Side-chain substitutions in a minibinder against a bacterial Aha1-like protein

The target was a bacterial Activator of Hsp90 ATPase homologue 1/2-like C-terminal domain-containing protein: MSPVPDRIEKKVLLRAPLAKVWLAVSDARQFGTWFGVEFDGPFVAGARMKGRIVPTKVDPEVAASQEPYTGKPFDFMIDRIEPQRLFSFRWHPFAVDPNVDYSSEVPTLVTFELEEVEGGTHLTITESGFDKIPLERRAKAFTMNEGGWSAQAKLIEKYVTHGA

The starting design was a three-helix minibinder of 73 residues: DELEELRELVDELLDEAFDFLDEDSPYAISALIFAMLGYREAYLEINPGASDAEVRAAFDRKRRRAERRRRRR

Predicted complex (target, then binder):
């Protein structure tokens, strides 16, 4: 029996300066612009950030898919903010069943790590802790979020390279 | 082959997400959005000639079908 990996990892070279990429992931308004959320306030380490779906501004086809859910709630728990190096938050992947109280589960940790390199900024997105999700949902959560982070990395790239 | 199996899996998971969707849950909405993005990625990898409109039409068809199923509950 092959276990589900406990971690997703996506690496991308962004052709943009470190400071620009940092604001794209750490500033709530900028994060929300590509991710598709309007947050109620700035990101604060340790805070539960709430907001609502507002379709992404960086890809019209993704925006069209999000449009039916405009105004619906979104939140996540900010973990760490280390300027120009690391931004992390916690949430519950593939938590779709209304009859389950997901708040009793151990959330996964999503981390954005930045490294200045020649030609731009290396961004590493990880999500870890899938091994603590109940087994019957673990593979589903991993599969959906692996695809989701691949797509989100492309939205980030569009945001930082075309938003000047 | 492996890509087609992945697309079929993501397709089934997207149906599950739409069928259970709790529009008042921030967890459910986030999961659905990621499912939609995953479906799009898998679809385009298998069908590199597909237009964005074709992918959107496939997605919208699933959404409408799931909405009808939920209303009958």
């Amino acid at each position: 029996m092959s276990p589900v990996p406990d971690r997703i990892e996506k690496k991308v070279l962004l052709r943009a300066p470190l400071a620009k990429v940092w604001l794209a992931v750490s500033d709530a308004r900028q994060f929300g612009t590509w991710f598709g959320v309007e947050f109620d306030g700035p990101f604060v380490a340790g805070a539960r950030m709430k907001g609502r779906i507002v379709p992404t501004k960086v890809d019209p086809e993704v925006a069209a898919s999000q449009e039916p859910y405009t105004g619906k709630p979104f939140d996540f728990m900010i973990d760490r903010i280390e300027p120009q190096r690391l931004f992390s938050f916690r949430w519950h992947p593939f938590a779709v069943d209304p009859n389950v109280d997901y708040s009793s589960e151990v959330p996964t940790l999503v981390t954005f790590e930045l490294e200045e390199v020649e030609g731009g900024t290396h961004l590493t997105i990880t999500e870890s802790g899938f091994d603590k999700i109940p087994l019957e949902r673990r593979a589903k959560a991993f599969t959906m979020n692996e695809g989701g982070w691949s797509a989100q990395a492309k939205l980030i790239e569009k945001y930082v390279t075309h938003g000047a | 082959d492996e890509l087609e199996e992945l697309r079929e899996l993501v397709d089934e998971l997207l149906d599950e997400a739409f069928d259970f969707l709790d529009e008042d849950s921030p967890y459910a909405i986030s999961a659905l959005i990621f499912a939609m993005l995953g479906y799009r990625e898998a679809y385009l990898e298998i069908n590199p000639g597909a237009s964005d409109a074709e992918v959107r039409a496939a997605f919208d068809r699933k959404r409408r079908r799931a909405e009808r199923r939920r209303r009958r509950r």

The site centred on a largely hydrophobic target surface that included Ile53, Phe74, Trp91, Phe94, Met144 and Trp149, bordered by the charged Glu61, Lys72, Lys140 and Lys154. Binder helix 2 ran across the middle, with helix 1 beside target Phe94 and Lys140 and helix 3 along the target stretch from Glu61 to Pro68.

All structures and binding outcomes here were computed, not measured. Each step changed the running best, initially the starting design, and substitutions were carried forward only where noted.

The first step, E23L, replaced a binder loop glutamate that formed a salt bridge with target Lys72. It left the predicted hold on the target looser. Leucine only grazed target Lys72 and Pro73, so a charge pair had apparently been traded for very little packing.

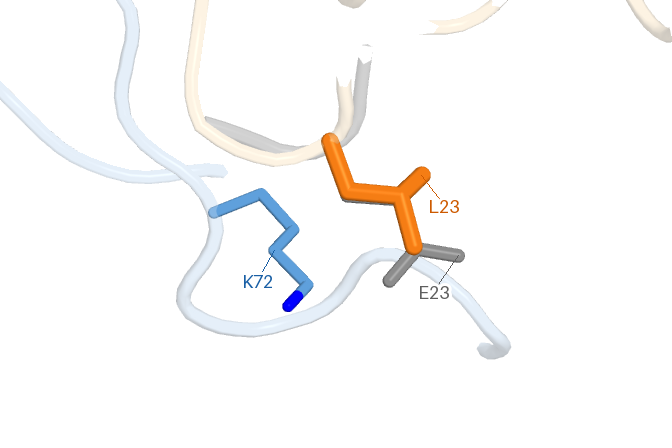
E23L is shown beside target Lys72, with the old side chain in gray, the new one in orange and the target in blue. Only one of the repeated predictions is pictured each time, with dashes for its possible hydrogen bonds; the text follows the consensus of the predictions, so the two can differ.

A28F changed a helix 2 alanine whose backbone was hydrogen-bonded to that of target Ala95. Once it was in the sequence, computed affinity was lower. The ring reached target Val96, but the hydrogen bond disappeared, as did the contact of binder Glu16 with target Phe94. The added bulk probably nudged the binder out of position.

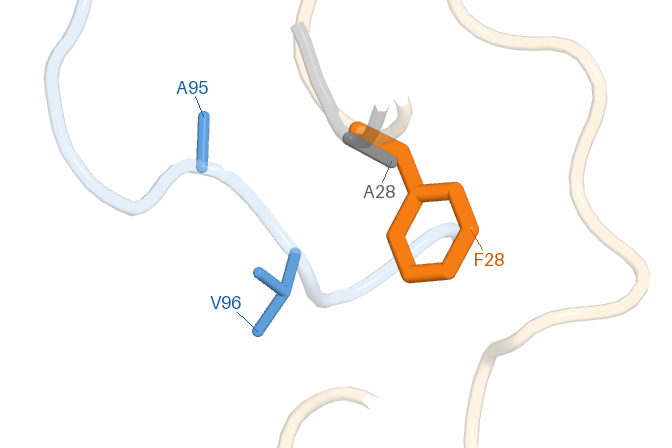
A28F is shown with target Ala95 and Val96.

E16L+P26F altered two helices. In helix 1, Glu16 had touched target Phe94 and paired with Lys140, while Pro26 in helix 2 had rested on target Pro73, Phe74 and Asp75. The modelled result was a far looser partner, with no reliable placement on the target and so no contacts to interpret. A lost salt bridge or a crowding ring could each have been responsible.

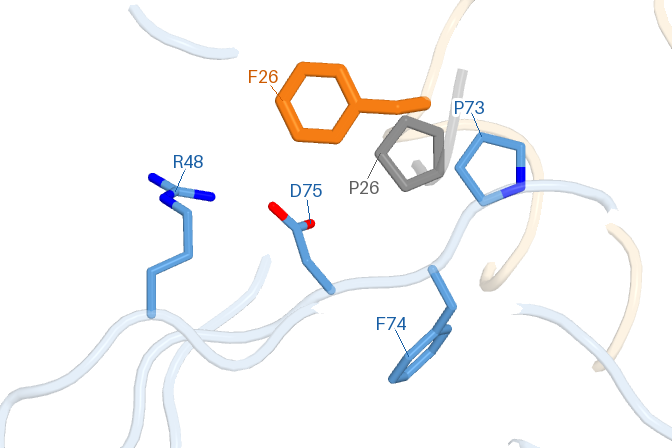
P26F is shown with target Arg48, Pro73, Phe74 and Asp75.

L9M+I33M replaced Leu9 of helix 1, which lay against target Thr143, and Ile33 of helix 2, which lay against target Ile53. The pair tightened the predicted hold and was carried forward. Binder Met9 kept the same partner, while Met33 extended beyond target Ile53 to Gln66 and Tyr69. A chain with no branch next to the backbone may have fitted that space better, though this step alone could not divide the credit.

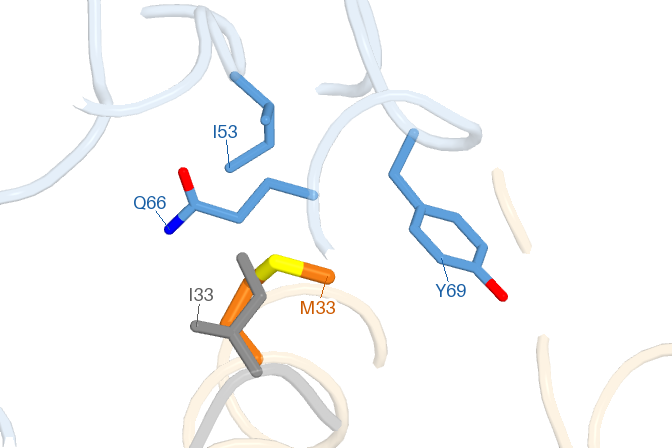
I33M is shown with target Ile53, Gln66 and Tyr69.

F20L+E23R changed Phe20 of helix 1, which rested on target Val96 and Pro98, and the loop glutamate paired with target Lys72. With both in place, expected affinity was much lower. Binder Leu20 touched target Val96 and Asp97, while Arg23 put a positive charge beside target Lys72. Turning attraction into repulsion was a likely cause, although losing the aromatic ring may also have mattered.

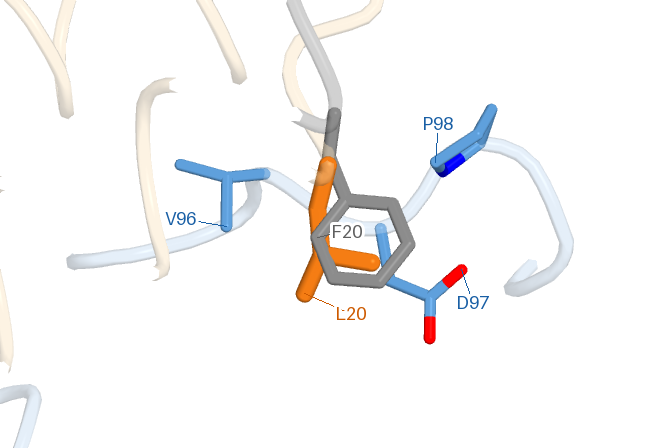
F20L is shown with target Val96, Asp97 and Pro98.

F34M changed a central helix 2 residue surrounded by target Phe35, Trp91, Asn145, Gly148, Trp149 and Gln152. It made the binder a tighter partner in the prediction, and this became the running best. Methionine retained all those neighbours except Phe35, which suggested that a flexible hydrophobic chain settled into the pocket more comfortably than a rigid ring.

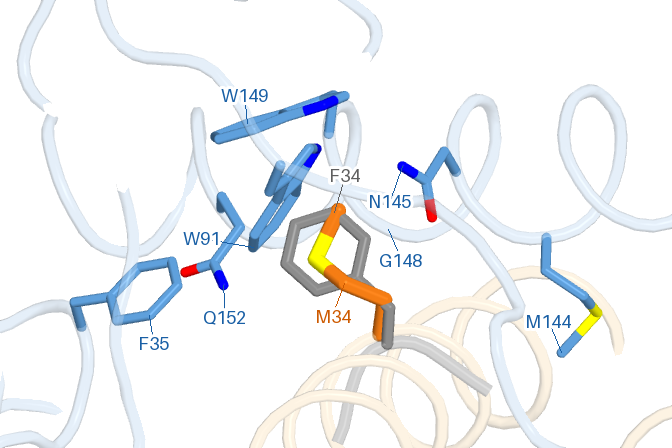
F34M is shown with target Phe35, Trp91, Met144, Asn145, Gly148, Trp149 and Gln152.

L37H replaced a helix 2 leucine in contact with target Val62, Ala151 and Gln152. It left the computed hold looser. Histidine reached target Gly148 and formed a hydrogen bond to Gln152, but lost Val62. One hydrogen bond probably did not repay the lost hydrophobic contact and the cost of taking a polar ring out of water.

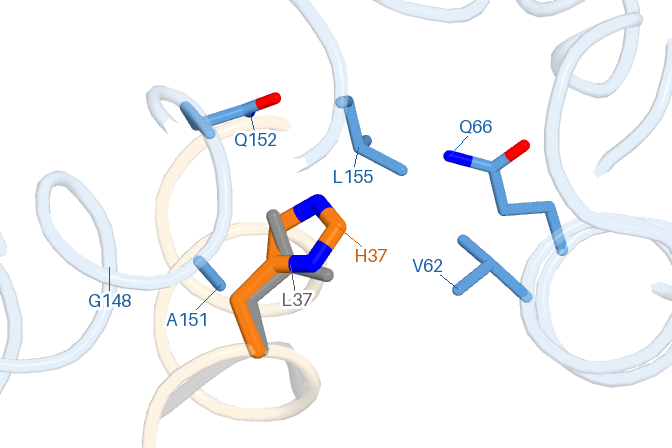
L37H is shown with target Val62, Gln66, Gly148, Ala151, Gln152 and Leu155.

L21A+M34F shortened a loop leucine that only brushed target Tyr69, and put phenylalanine back where binder Met34 sat against target Trp91 and Trp149. Predicted affinity fell. The ring regained target Phe35 and added Met144, so touching more residues did not mean a better fit. Given the earlier single substitution at position 34, the ring was the likelier cause, but L21A was never tested alone.

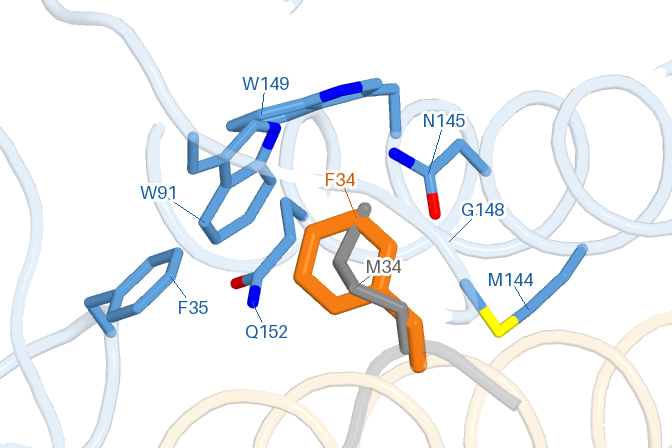
M34F is shown with target Phe35, Trp91, Met144, Asn145, Gly148, Trp149 and Gln152.

I29E changed a helix 2 isoleucine that lay against target Ile53 and Lys72. The binder was modelled as a far looser partner. Glutamate kept both neighbours but formed no salt bridge with the lysine, and binder Glu23 lost its own. The position seemed to need a hydrophobic side chain despite the nearby positive charge, since pressing a carboxylate against an isoleucine is costly.

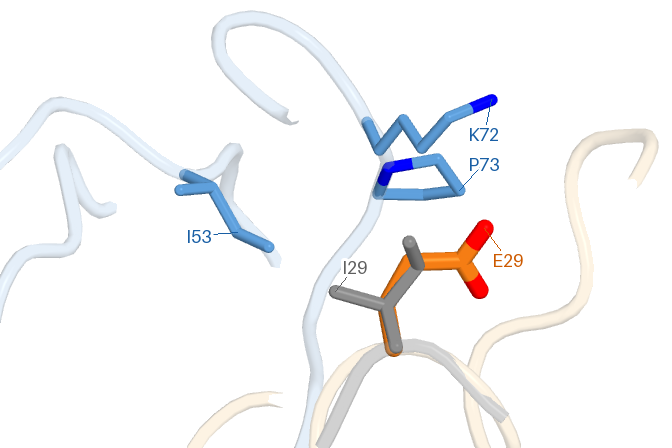
I29E is shown with target Ile53, Lys72 and Pro73.

M33I restored the starting residue where helix 2 methionine touched target Ile53, Gln66 and Tyr69. The predicted hold was looser than that of the running best. Isoleucine reached only target Ile53. Because binder Met9 stayed in place, this step showed that position 33 made a contribution of its own, probably through the wider packing.

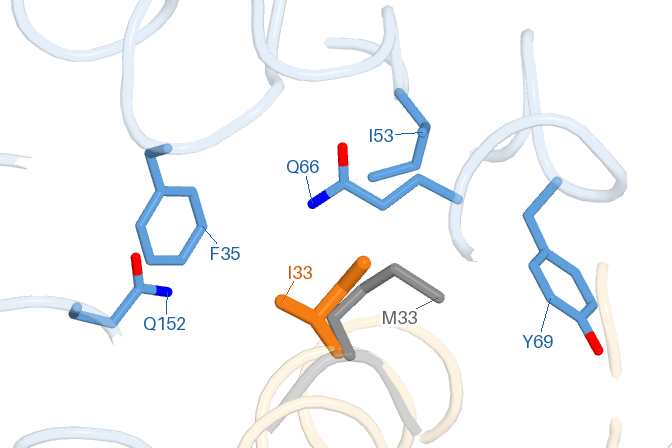
M33I is shown with target Phe35, Ile53, Gln66, Tyr69 and Gln152.

I29V+R63P trimmed the helix 2 isoleucine beside target Ile53 and Lys72, and replaced a helix 3 arginine that leaned on target Pro68. Computed affinity dropped sharply. Valine kept both partners, whereas proline made no lasting contact with the target, and several helix 1 contacts were lost. Proline lacks the backbone hydrogen that a helix relies on and may have distorted helix 3, but the two effects could not be separated.

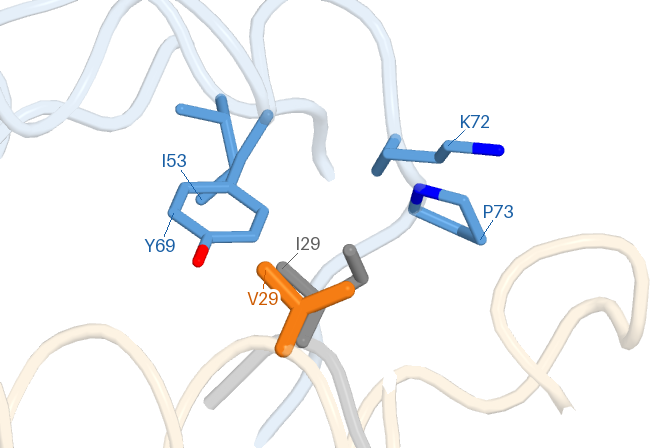
I29V is shown with target Ile53, Tyr69, Lys72 and Pro73.

Y27D replaced a helix 2 tyrosine spread across target His92, Ala95 and Tyr102. The binder was predicted to be an essentially unchanged partner, and tyrosine stayed. Aspartate kept only target Ala95 and sat near the like charge of Asp75. The contacts did not explain why this was tolerated.

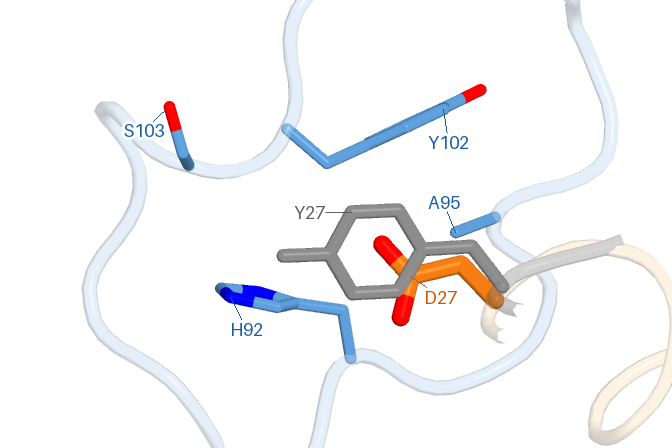
Y27D is shown with target His92, Ala95, Tyr102 and Ser103.

L13A shortened a helix 1 leucine that met target Phe94, Lys140, Thr143 and Met144. It left the modelled hold tighter and was carried forward. Alanine kept all but target Thr143, and new contacts appeared from binder Met9 to target Lys140, binder Glu16 to target Val96, and binder Ala35 to target Met144. The smaller side chain probably let the binder sit closer.

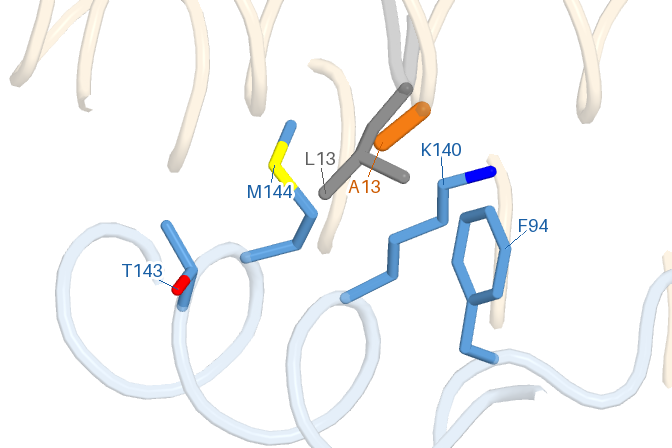
L13A is shown with target Phe94, Lys140, Thr143 and Met144.

P26A changed the proline near the start of helix 2, which rested on target Pro73, Phe74 and Asp75. Expected affinity was about the same, so proline was retained. Alanine still touched target Pro73 and Phe74, suggesting that a small side chain was enough there.

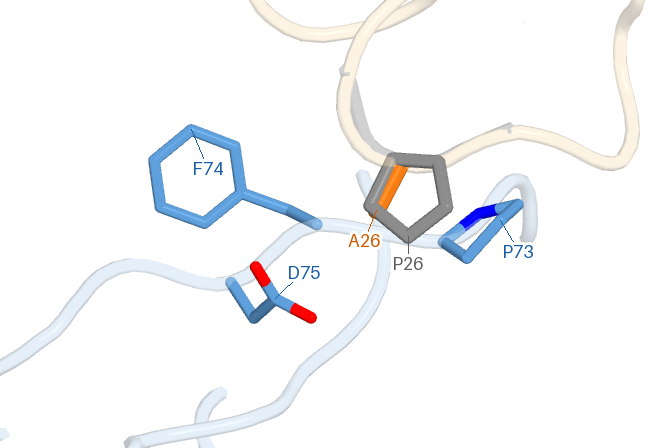
P26A is shown with target Pro73, Phe74 and Asp75.

G38L added a side chain to a helix 2 glycine in light contact with target Met144, Gly147 and Gly148. The computed result was a far looser partner. Leucine pressed against target Thr143, Met144 and Gly147, while binder Glu16, Arg40 and Glu41 lost contact with target Val96, Val62 and Gly147 respectively. Glycine had probably allowed the binder and target helices to lie close, and leucine wedged them apart.

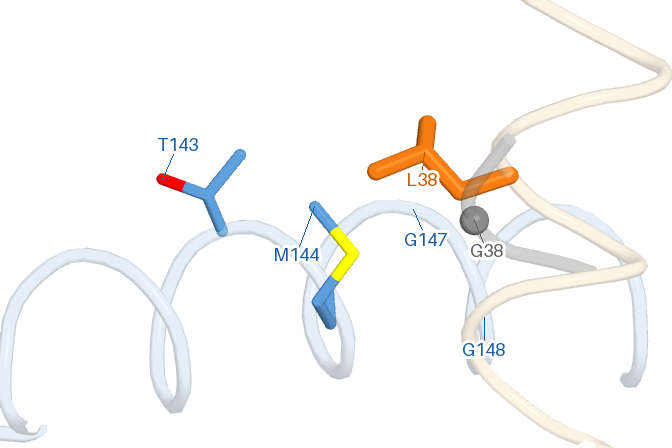
G38L is shown with target Thr143, Met144, Gly147 and Gly148.

A53F enlarged a helix 3 alanine that only just reached target Glu61. It left the predicted hold about as it was and was not kept. The ring made no more than the same glancing contact, so it probably pointed mostly away from the target.

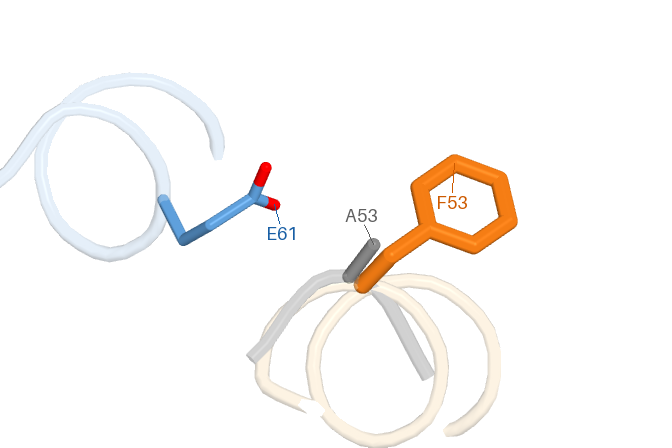
A53F is shown with target Glu61.

A53S gave the same alanine near target Glu61 a hydroxyl group. Modelled affinity was again about unchanged, and alanine stayed. Serine also only skimmed the glutamate, consistent with a position too peripheral for size or polarity to matter much.

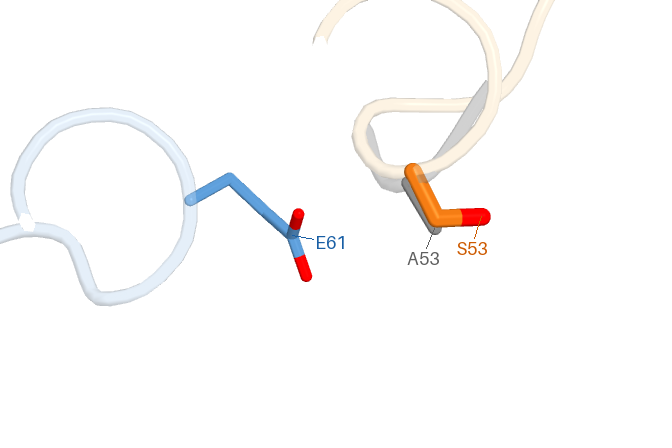
A53S is shown with target Glu61.

M36L replaced a helix 2 methionine lying along target Ser65 and Gln66. The binder was predicted to be much the same partner, and the running best stood. Leucine kept both contacts, although binder Ala35 lost target Met144. Either medium-sized hydrophobic chain seemed able to cover this patch.

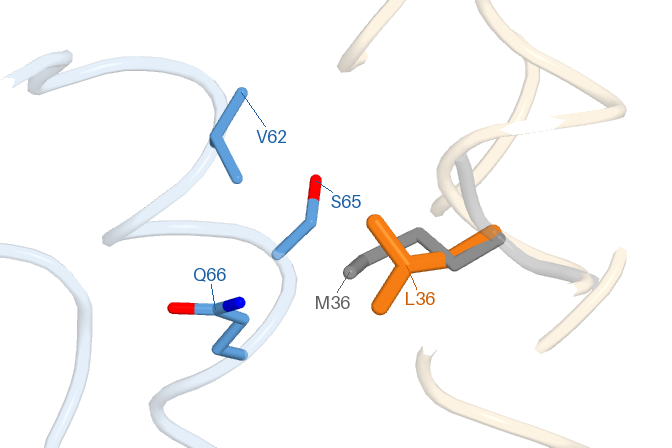
M36L is shown with target Val62, Ser65 and Gln66.

M33L changed the helix 2 methionine that touched target Ile53, Gln66 and Tyr69. It left the computed hold about where it was, so methionine stayed. Leucine kept target Ile53 and exchanged the other two for Phe74, while binder Met36 picked up target Tyr69. Since leucine matched methionine and isoleucine did not, branching next to the backbone was the likely drawback at this position.

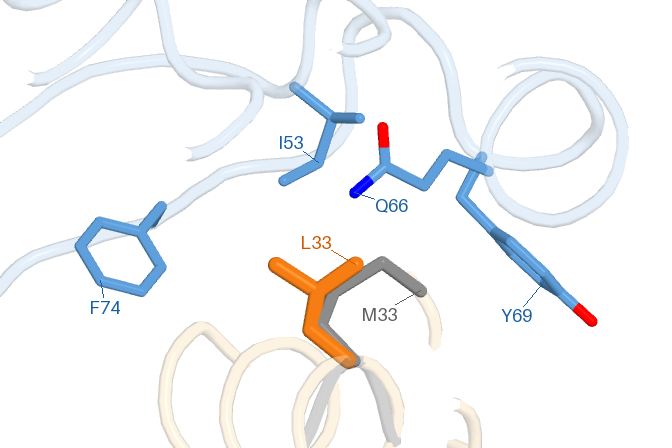
M33L is shown with target Ile53, Gln66, Tyr69 and Phe74.

The overall best design carried L9M+L13A+I33M+F34M, had a confidently modelled interface, and was predicted to bind far better than the start: DELEELREMVDEALDEAFDFLDEDSPYAISALMMAMLGYREAYLEINPGASDAEVRAAFDRKRRRAERRRRRR

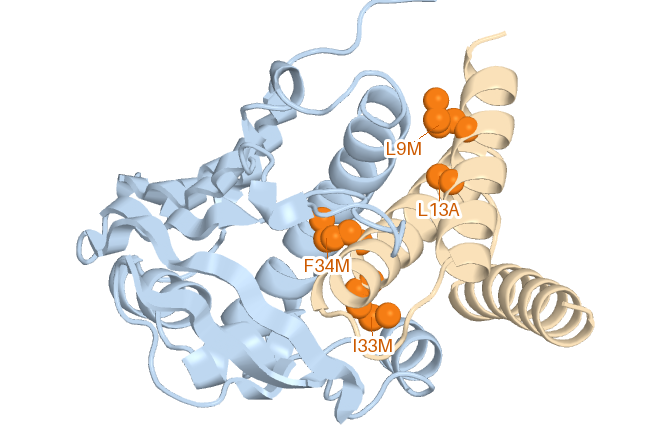
The whole final complex is shown with the target in pale blue, the binder in pale orange and the side chains that differ from the start as orange spheres.

The predictions favoured a binder whose helix 2 laid well-fitted hydrophobic side chains across the middle of the site. That meant methionine over phenylalanine at position 34, against target Trp91 and Trp149, and methionine or leucine over isoleucine at 33, beside target Ile53. Binder Ile29 and Leu37 did better than the charged or polar replacements tried. Where the two proteins came close, small residues were favoured: binder Ala13 against target Phe94 and Met144, Ala28 near target Ala95, and Gly38 opposite target Gly147 and Gly148.

At the rim, the predictions favoured keeping binder Glu23 paired with target Lys72. The best design also retained salt bridges from binder Glu16, Glu41 and Arg56 to target Lys140, Lys154 and Glu61 respectively, along with packing by binder Met9, Phe20 and Arg63, though none of these was tested alone. Binder positions 27, 36 and 53 tolerated the substitutions tried, and 26 accepted alanine. The changes to avoid were bulk at 28 or 38, a negative charge at 29, histidine at 37, loss of the acid at 23 and, less certainly, proline within helix 3.